# Side-chain changes in a minibinder against a MinD-like ATPase

The target was a Pseudonocardia MinD-like ATPase involved in chromosome partitioning or flagellar assembly.

Target sequence: MSVLSFVSFKGSPGVTTTVLGLAASWPRPVIALDLDPQGGDMLVGLGGGRVSATGGVVDVLAEARLGDLAGALGRHVIRPVKHGPLMLAGFGSSQAATAVDWRRTADQLGSFCGADLLVDCGRLAHGHPSTAILDCSAAAFVLTRSNLAAVRHVARSAPLLETSAAPLRLVVVGPGQPYDADEIARACTLPIAAALPDDPAGARHWSGGVEPGARFHRGRLQRAFLLAASRLAAPDHAGLQG

Starting binder sequence: MKKKKKKLKDMLIFLFATLKAGGYSEEEIEKLYENIKKVFSEETIEELMKLAEETDDKDVKKALIYIAEKLKSL

Backbone model:
């Protein structure tokens, strides 16, 4: 069982939607964790603002100080959407995240054997303590759109994480707008793990509180999540030849 | 040995969280846990597979089958 981290550096390339969509298509036991230190949007997006979590990540971390992170996960994960993944609701504010011992949290998550953990790290700031999660991760996935500004920002920011234990991989959202995945990989000096279509209608289920329509399960985005989940859940976590 | 016990415990935690999300009562979950804790028997595995056939919740079905398969390999 492995920790897989999902991050962005700038913009809103869809980290939360990607984590939830992958978790929903995951071929193994899985939990989606909202660990965005700026304040989590995972539960808010699913509920359209109508669902409040009592006991998200804050309760897990409080109980984990007593030495039982695994039990705390079991008590506090929820499934707010029928046929959606198990998830842990994130911080209510960035202020709540300031008291977190991120190194200890990373070590405890890395020891959990009950499921794969797909972690929404949100937008990483250089030097932020939450980057410790990457050290327990089998891989870290940097999301980017395919426009010049997004690609340049990733290329400039990714080297700042080279000291992390986790290999960095790219997830490209909407390749060919205008740059293709190979151009982006070369510009960032990072391999591509997955490419996802830019499909706002398909994404609303995960981020906008919209119930899935009859065509949701046959949509291009859902197919892309199924393929990506199969590749990322493989032992090499990258879909690359081993 | 401590690694194998921890792995099984963590797997059961995942199973029970999935069952709870699927609408199982705490009493039903506790009864299942007591059976698993006592003996890894063919009867326990058959109960897990029967529950997997009865549910229309895809996540509950997958979790039950996964645990049943792991118990067979013990």
């Amino acid at each position: 069982m492995s920790v897989l981290s999902f991050v962005s550096f700038k913009g809103s390339p869809g980290v939360t939607t990607t984590v939830l969509g992958l978790a929903a298509s995951w071929p193994r036991p899985v939990i989606a964790l909202d660990l965005d230190p700026q304040g989590g949007d995972m539960l808010v997006g699913l509920g359209g603002g109508r669902v409040s979590a009592t006991g998200g990540v804050v309760d897990v971390l409080a109980e984990a100080r007593l030495g039982d992170l695994a039990g705390a996960l079991g008590r506090h994960v929820i499934r707010p959407v029928k046929h959606g993944p198990l998830m842990l609701a994130g911080f209510g504010s960035s202020q709540a995240a300031t008291a977190v011992d991120w190194r200890r949290t990373a070590d405890q998550l890395g020891s959990f054997c009950g499921a794969d953990l797909l972690v929404d790290c949100g937008r990483l700031a250089h030097g932020h303590p939450s980057t410790a999660i990457l050290d327990c991760s089998a891989a870290a996935f940097v999301l980017t759109r395919s426009n010049l500004a997004a690609v340049r920002h990733v290329a400039r920011s990714a080297p700042l994480l080279e000291t992390s234990a986790a290999p960095l991989r790219l997830v490209v959202v909407g390749p060919g707008q205008p740059y293709d995945a190979d151009e982006i990989a070369r510009a960032c000096t990072l391999p591509i793990a997955a490419a996802l279509p830019d499909d706002p209608a398909g994404a609303r289920h995960w981020s906008g509180g919209v119930e899935p329509g009859a065509r949701f399960h046959r949509g291009r985005l859902q197919r892309a999540f199924l393929l990506a989940a199969s590749r990322l859940a493989a032992p090499d976590h990258a879909g690359l030849q081993g | 040995m401590k690694k194998k016990k921890k792995k099984l415990k963590d797997m059961l935690i995942f199973l029970f969280a999935t069952l709870k999300a699927g609408g199982y009562s705490e009493e039903e979950i506790e009864k299942l846990y007591e059976n698993i804790k006592k003996v890894f028997s063919e009867e326990t595995i058959e109960e897990l597979m029967k529950l997997a056939e009865e549910t229309d919740d895809k996540d509950v079905k997958k979790a039950l089958i996964y645990i049943a398969e792991k118990l067979k390999s013990l």

All structures and binding outcomes here were computed predictions, with no affinity measurements behind them.

## Binder helix 1 and the surroundings of target Arg79

In step 1, a binder carrying p.Phe14Arg, p.Ala21Glu and p.Asp57Glu was predicted to fall far below its parent, the starting design, in affinity. In the parent, Phe14 lay against target Pro29, Val30, Ile31, Leu86 and Ala115, while binder Ala21 and Asp57 both engaged target Arg79. The variant could not be placed reliably. Putting a charge in the hydrophobic patch was a plausible cause, although the changes were not separated.

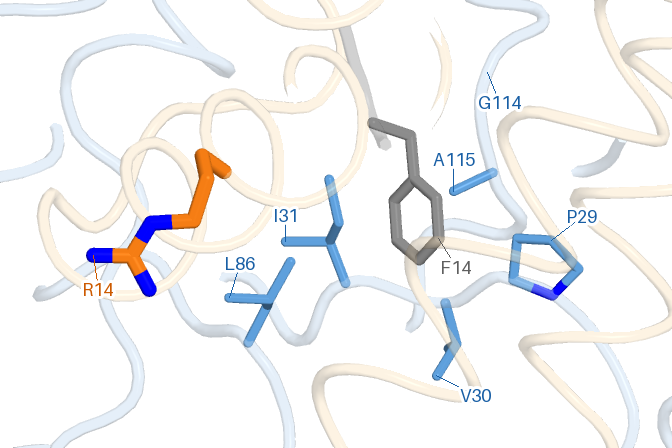
p.Phe14Arg, overlaid on the parent's pose near target Pro29, Val30, Ile31 and Leu86, with the old side chain gray, the new one orange and target residues blue. The close-ups each come from a single predicted structure, whose polar contacts are dashed; the discussion ignores those that don't recur across predictions.

For p.Lys6His, p.Asp10Tyr, p.Met11Ile and p.Gly22Tyr in step 2, predicted binding was much lower. Binder Lys6 and Asp10 had hydrogen-bonded to the target backbone at Ser111 and Cys113, respectively, whereas Met11 and Gly22 had only grazed the target. No dependable complex emerged, perhaps because the aromatic replacements could not reproduce those bonds.

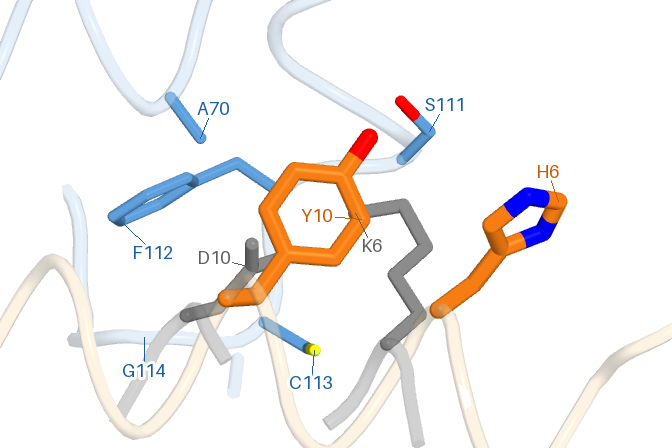
p.Asp10Tyr and p.Lys6His beside target Ser111, Phe112 and Cys113.

The step 3 variant, with p.Lys5Glu, p.Thr18Ile and p.Lys20Arg, was a stronger predicted binder and became the parent. Binder Thr18 had scarcely reached target Leu86, but Ile18 rested against both Leu86 and Arg79. Binder position 5 still had no lasting contact, and position 20 remained marginal. The likeliest contributor was isoleucine, whose larger nonpolar surface would suit a leucine and the aliphatic stem of an arginine.

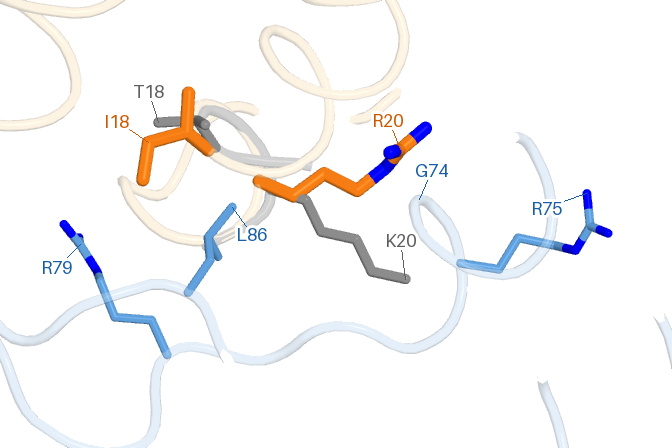
p.Thr18Ile and p.Lys20Arg with target Gly74, Arg75, Arg79 and Leu86.

In step 4, p.Asp59Gln was compared with the new parent, and its predicted binding was judged better. Binder Asp59, on helix 4, had formed a salt bridge with target Arg79. Gln59 instead hydrogen-bonded to the backbone of target Ala23 and lay against Gly84 and Pro85. An amide can donate hydrogen bonds where a carboxylate cannot, and the old bridge may have been dispensable because binder Asp57 also paired with that arginine. The change was carried forward.

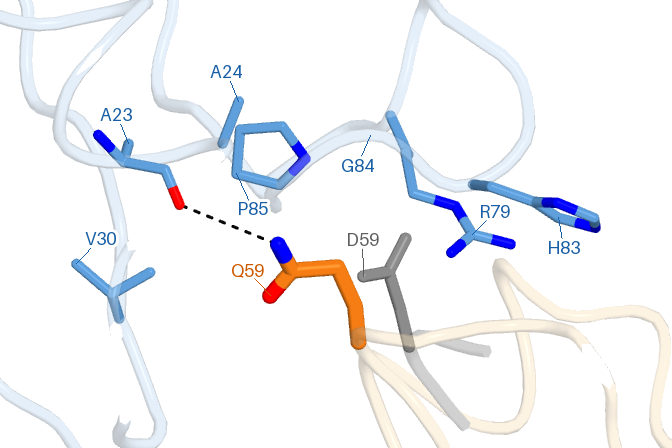
p.Asp59Gln among target Ala23, Arg79, Gly84 and Pro85.

## The target's Leu86 patch and Cys113 loop

With p.Phe14Tyr, p.Met49Tyr, p.Lys58Pro and p.Ala63Ile in step 5, affinity was expected to fall sharply. Binder Tyr14 stayed on the hydrophobic patch and added a hydrogen bond to the target's Val30 backbone. Binder Pro58 exchanged the lysine's bond to the target's Ala24 backbone for contact with His83. Binder Ile63 pressed on target Pro29, and position 49 stayed off the interface. Elsewhere, binder Lys9 lost its salt bridge to target Asp68, and binder Ala21 its backbone hydrogen bond to target Arg79. Extra bulk at position 63 may have disturbed the fit, but this was not tested alone.

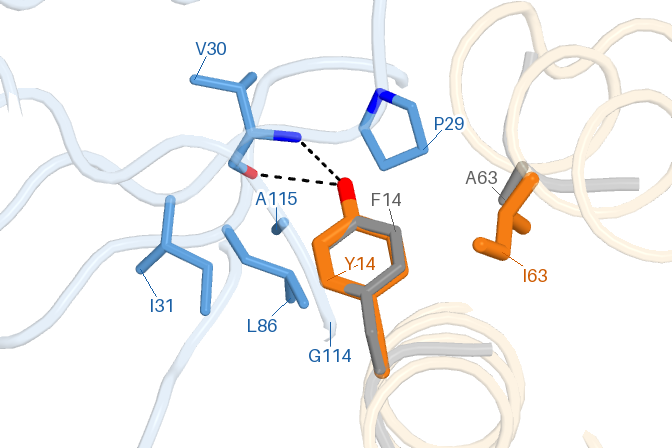
p.Phe14Tyr and p.Ala63Ile near target Pro29, Val30, Ile31 and Leu86.

For p.Phe14Tyr, p.Ile18Thr and p.Lys58Pro in step 6, computed binding was lower. Binder Tyr14 again bonded to the target's Val30 backbone, and binder Pro58 again met target His83. The smaller, more polar Thr18, however, gave up the isoleucine's packing against target Arg79 and Leu86, which suggested a source for the decline.

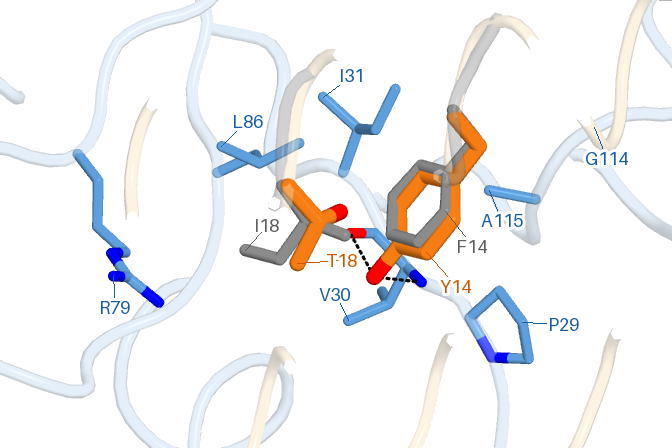
p.Phe14Tyr and p.Ile18Thr with target Val30, Ile31, Arg79 and Leu86.

The step 7 variant, with p.Asp10Trp, p.Met11Asn and p.Tyr66Phe, was modelled as a far weaker binder than the parent. Binder Asp10 had fitted against target Phe112 and Cys113, with binder Met11 at the fringe of that loop, and binder Tyr66 had covered target Met1 and Pro29. The variant's placement was uncertain. As in step 2, a large ring had replaced Asp10, hinting that this site preferred a small polar group.

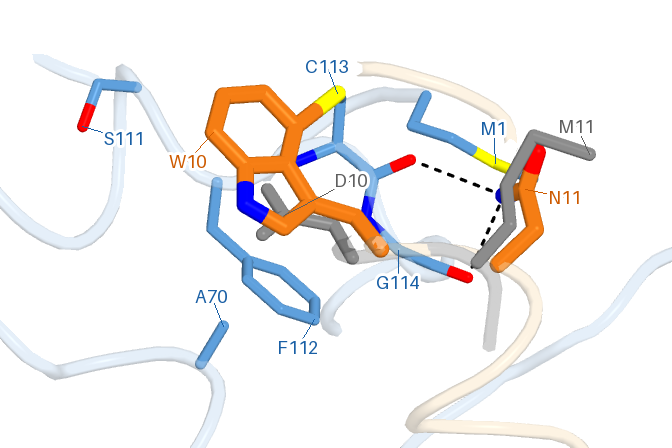
p.Asp10Trp and p.Met11Asn beside target Phe112, Cys113 and Gly114.

Step 8 set p.Ile18Thr, p.Tyr33Phe and p.Gln59Asp against the parent, and predicted binding was judged far worse. Binder Thr18 only brushed target Leu86, Asp59 kept none of the glutamine's contacts, and position 33 had no steady partner before or after. The binder shifted, bringing its Ala17 and Arg20 onto target Gly74 while its Ala21 left target Arg79. Reversing two earlier changes together probably loosened the hold of both helix 1 and helix 4.

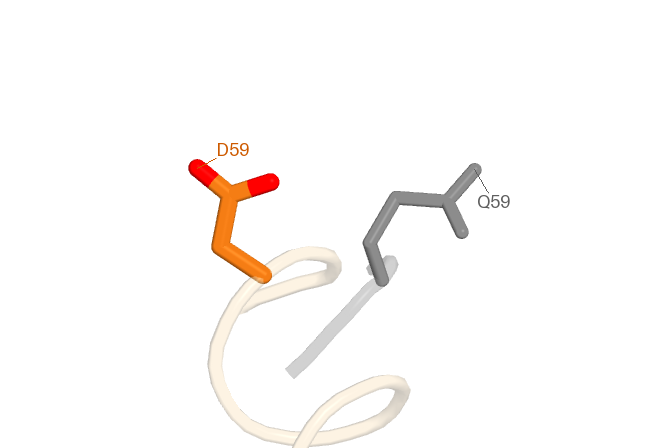
p.Gln59Asp, with the parent binder overlaid on the variant's pose.

With p.Ile18Thr alone in step 9, affinity was predicted to fall. The threonine again lost close contact with target Arg79 and Leu86, and nearby contacts rearranged, with binder Gln59 moving from target Pro85 to Arg79. This isolated the value of Ile18 and supported the reading of step 3. The decline was milder than in step 8, consistent with an additional cost there from losing Gln59.

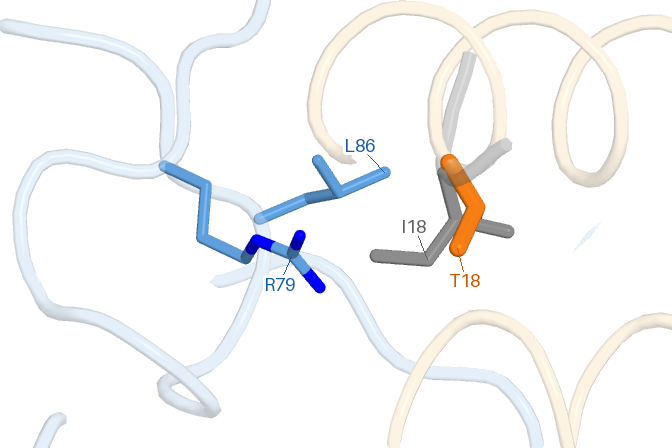
p.Ile18Thr next to target Arg79 and Leu86.

For p.Lys6Gln, p.Ile13Met, p.Phe14Met and p.Ala17Tyr in step 10, modelled binding was much lower. In the parent, Lys6 bonded to target Ser111, Ile13 sat on target Ala70, Phe14 filled the hydrophobic patch, and Ala17 skimmed target Gly74, Val77 and Leu86. No trustworthy arrangement was found for the variant. A flexible methionine may have replaced the ring poorly, or tyrosine may have lacked room at position 17.

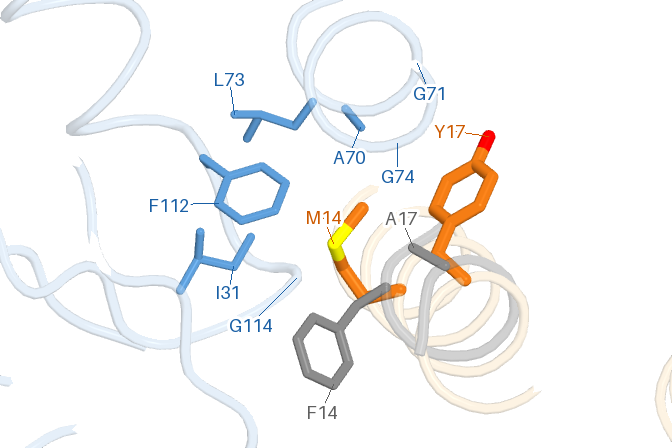
p.Phe14Met and p.Ala17Tyr near target Ile31, Ala70, Leu73 and Gly74.

The step 11 variant, with p.Lys6Arg, p.Phe14Gln and p.Ala63Leu, was a far weaker predicted binder than the parent. Its binding mode was unresolved, leaving the new contacts unknown. A polar glutamine seemed ill suited to the patch that binder Phe14 had occupied. However, the variant also altered the partner of target Ser111 and, as in step 5, enlarged the binder alanine beside target Pro29.

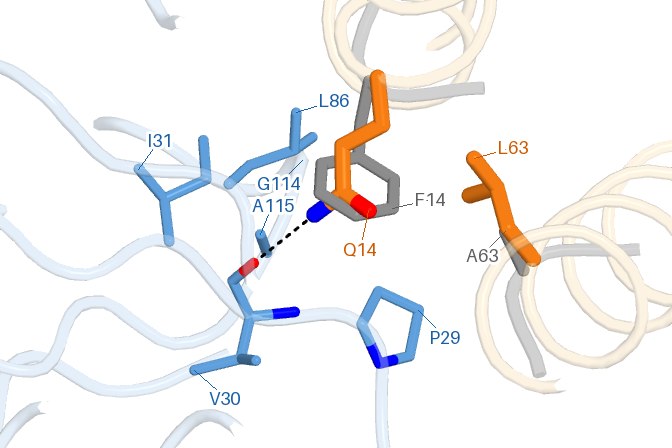
p.Phe14Gln and p.Ala63Leu with target Pro29, Val30, Ile31 and Leu86.

## The target surface from Asp68 to Arg79

In step 12, p.Lys9Thr was assessed against the parent, and its predicted binding was judged roughly equivalent. The salt bridge from binder Lys9 to target Asp68 disappeared, and Thr9 formed nothing lasting in its place. The pair apparently contributed little, as is common when water competes for charged groups. The parent was retained.

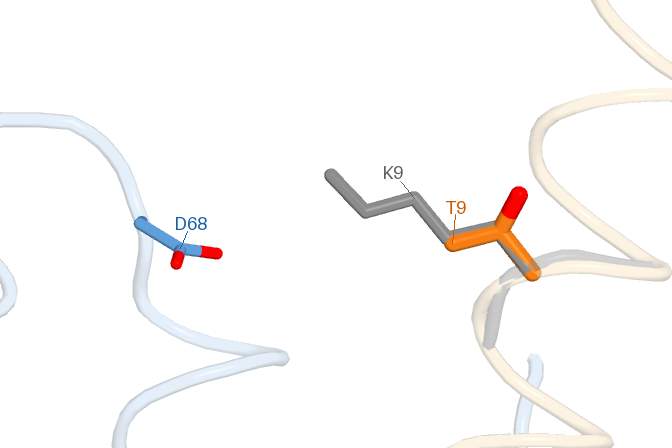
p.Lys9Thr opposite target Asp68.

A binder carrying p.Ile13Ala, p.Ala21Ile and p.Val60Ala in step 13 was expected to lose much of its affinity. Binder Ala13 still met target Ala70, while position 60 lost a glancing contact with target Arg79. Binder Ile21 spread over target Val77, Ile78 and Arg79 but lacked the alanine's backbone hydrogen bond. Binder Phe14, Ile18 and Asp57 also lost packing against target Val30, Arg79 and His83, respectively. The branched residue at position 21 may have wedged the surfaces apart, outweighing new hydrogen bonds from binder Arg20.

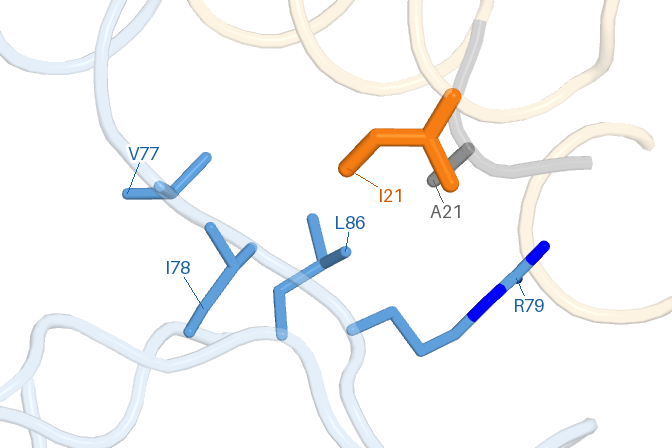
p.Ala21Ile beside target Val77, Ile78, Arg79 and Leu86.

For p.Met11Leu, p.Ile13Gln, p.Lys62Leu and p.Ala63Glu in step 14, predicted binding was lower. Binder Leu11 remained peripheral, and binder Gln13 reached target Gly71 as well as Ala70. Binder Leu62 lay on target Arg28 and Pro29, giving up the lysine's hydrogen bond to the target's Trp26 backbone. Binder Glu63 gained a salt bridge with target Arg79, but binder Ile18 came away from both that arginine and target Leu86. The new charge pair apparently did not compensate for these losses.

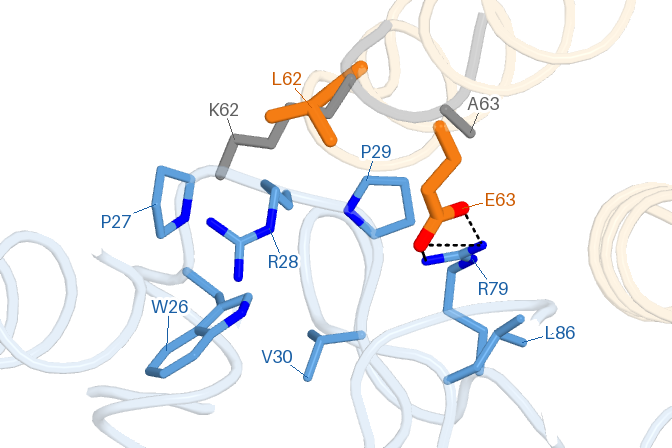
p.Lys62Leu and p.Ala63Glu among target Trp26, Arg28, Pro29 and Arg79.

## Contacts at target His83 and Val30

The p.Asp57Asn variant of step 15 was computed to be a far weaker binder than the parent. Asp57, in a binder loop, had formed a salt bridge with target Arg79 and leaned on His83. With asparagine, which is similar in size but neutral, the complex could no longer be modelled with confidence. This pointed to the negative charge as important here, in contrast to position 59.

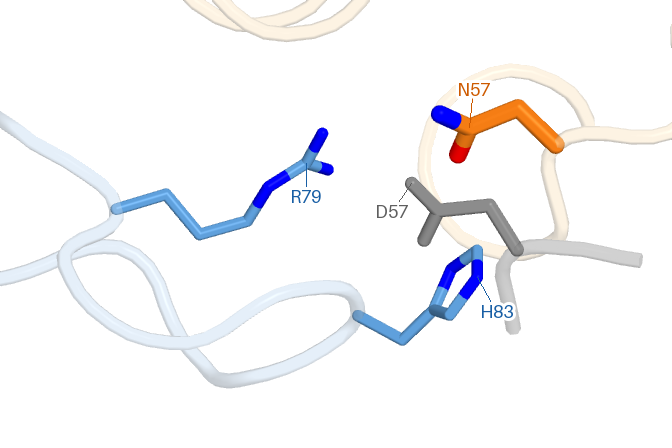
p.Asp57Asn with target Arg79 and His83.

Step 16 compared p.Phe14Tyr, p.Phe40Ala, p.Glu46Lys and p.Lys58Pro with the parent. Predicted binding was judged better, and all four changes were kept. Binder Tyr14 preserved the ring's packing and bonded to the target's Val30 backbone, binder Pro58 met target His83, and the bridge from binder Lys9 to target Asp68 lapsed. Binder positions 40 and 46 had no stable target contact before or after. Because Tyr14 and Pro58 had also appeared in steps 5 and 6, neither could be credited alone. Keeping Ile18 and Ala63 may have mattered, while any effect of Ala40 or Lys46 was unexplained by the contacts.

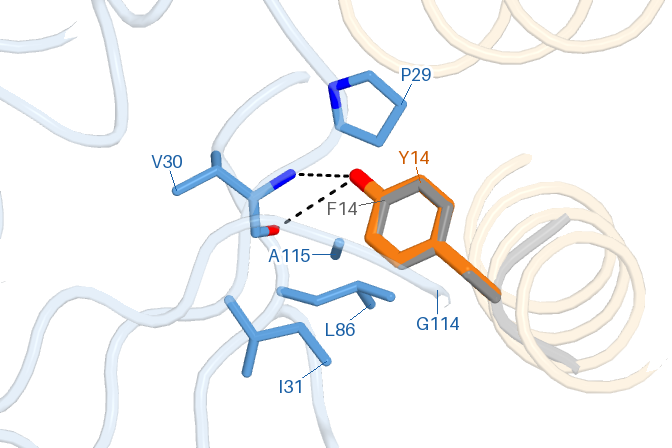
p.Phe14Tyr among target Pro29, Val30, Ile31, Leu86, Gly114 and Ala115.

## The interface as a whole

The best design came from step 16 and was predicted to bind far better than the starting binder. It carried p.Lys5Glu, p.Phe14Tyr, p.Thr18Ile, p.Lys20Arg, p.Phe40Ala, p.Glu46Lys, p.Lys58Pro and p.Asp59Gln.

Final binder sequence: MKKKEKKLKDMLIYLFAILRAGGYSEEEIEKLYENIKKVASEETIKELMKLAEETDDPQVKKALIYIAEKLKSL

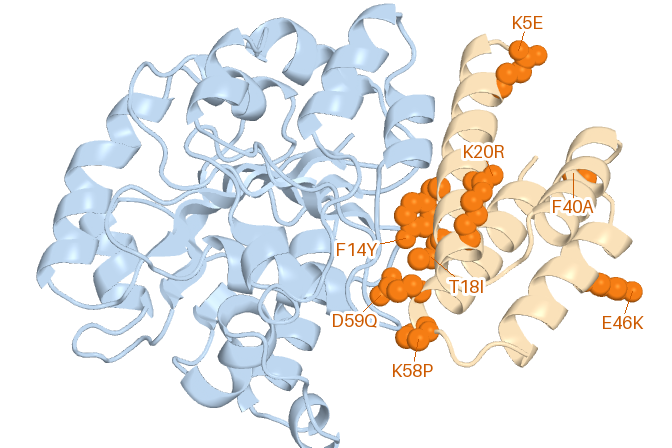
The final complex, with the target pale blue, the binder pale orange and side chains that differ from the start as orange spheres.

The predictions most clearly favored three binder residues, each isolated by a single change: hydrophobic Ile18 against target Arg79 and Leu86, negatively charged Asp57 paired with target Arg79, and neutral Gln59 beside target Gly84 and Pro85. The salt bridge to target Asp68 appeared optional.

On the less direct evidence of combined changes, they favored an aromatic ring at binder position 14, over the target patch around Val30, Ile31 and Leu86. They also favored polar side chains reaching the target backbone, with binder Lys6, Asp10 and Lys62 bonded to target Ser111, Cys113 and Trp26, respectively. The changes to avoid were removing the charge at binder position 57 or returning to Thr18 or Asp59 and, more tentatively, losing the ring at 14, adding one at 10, or enlarging the alanines at 17, 21 and 63.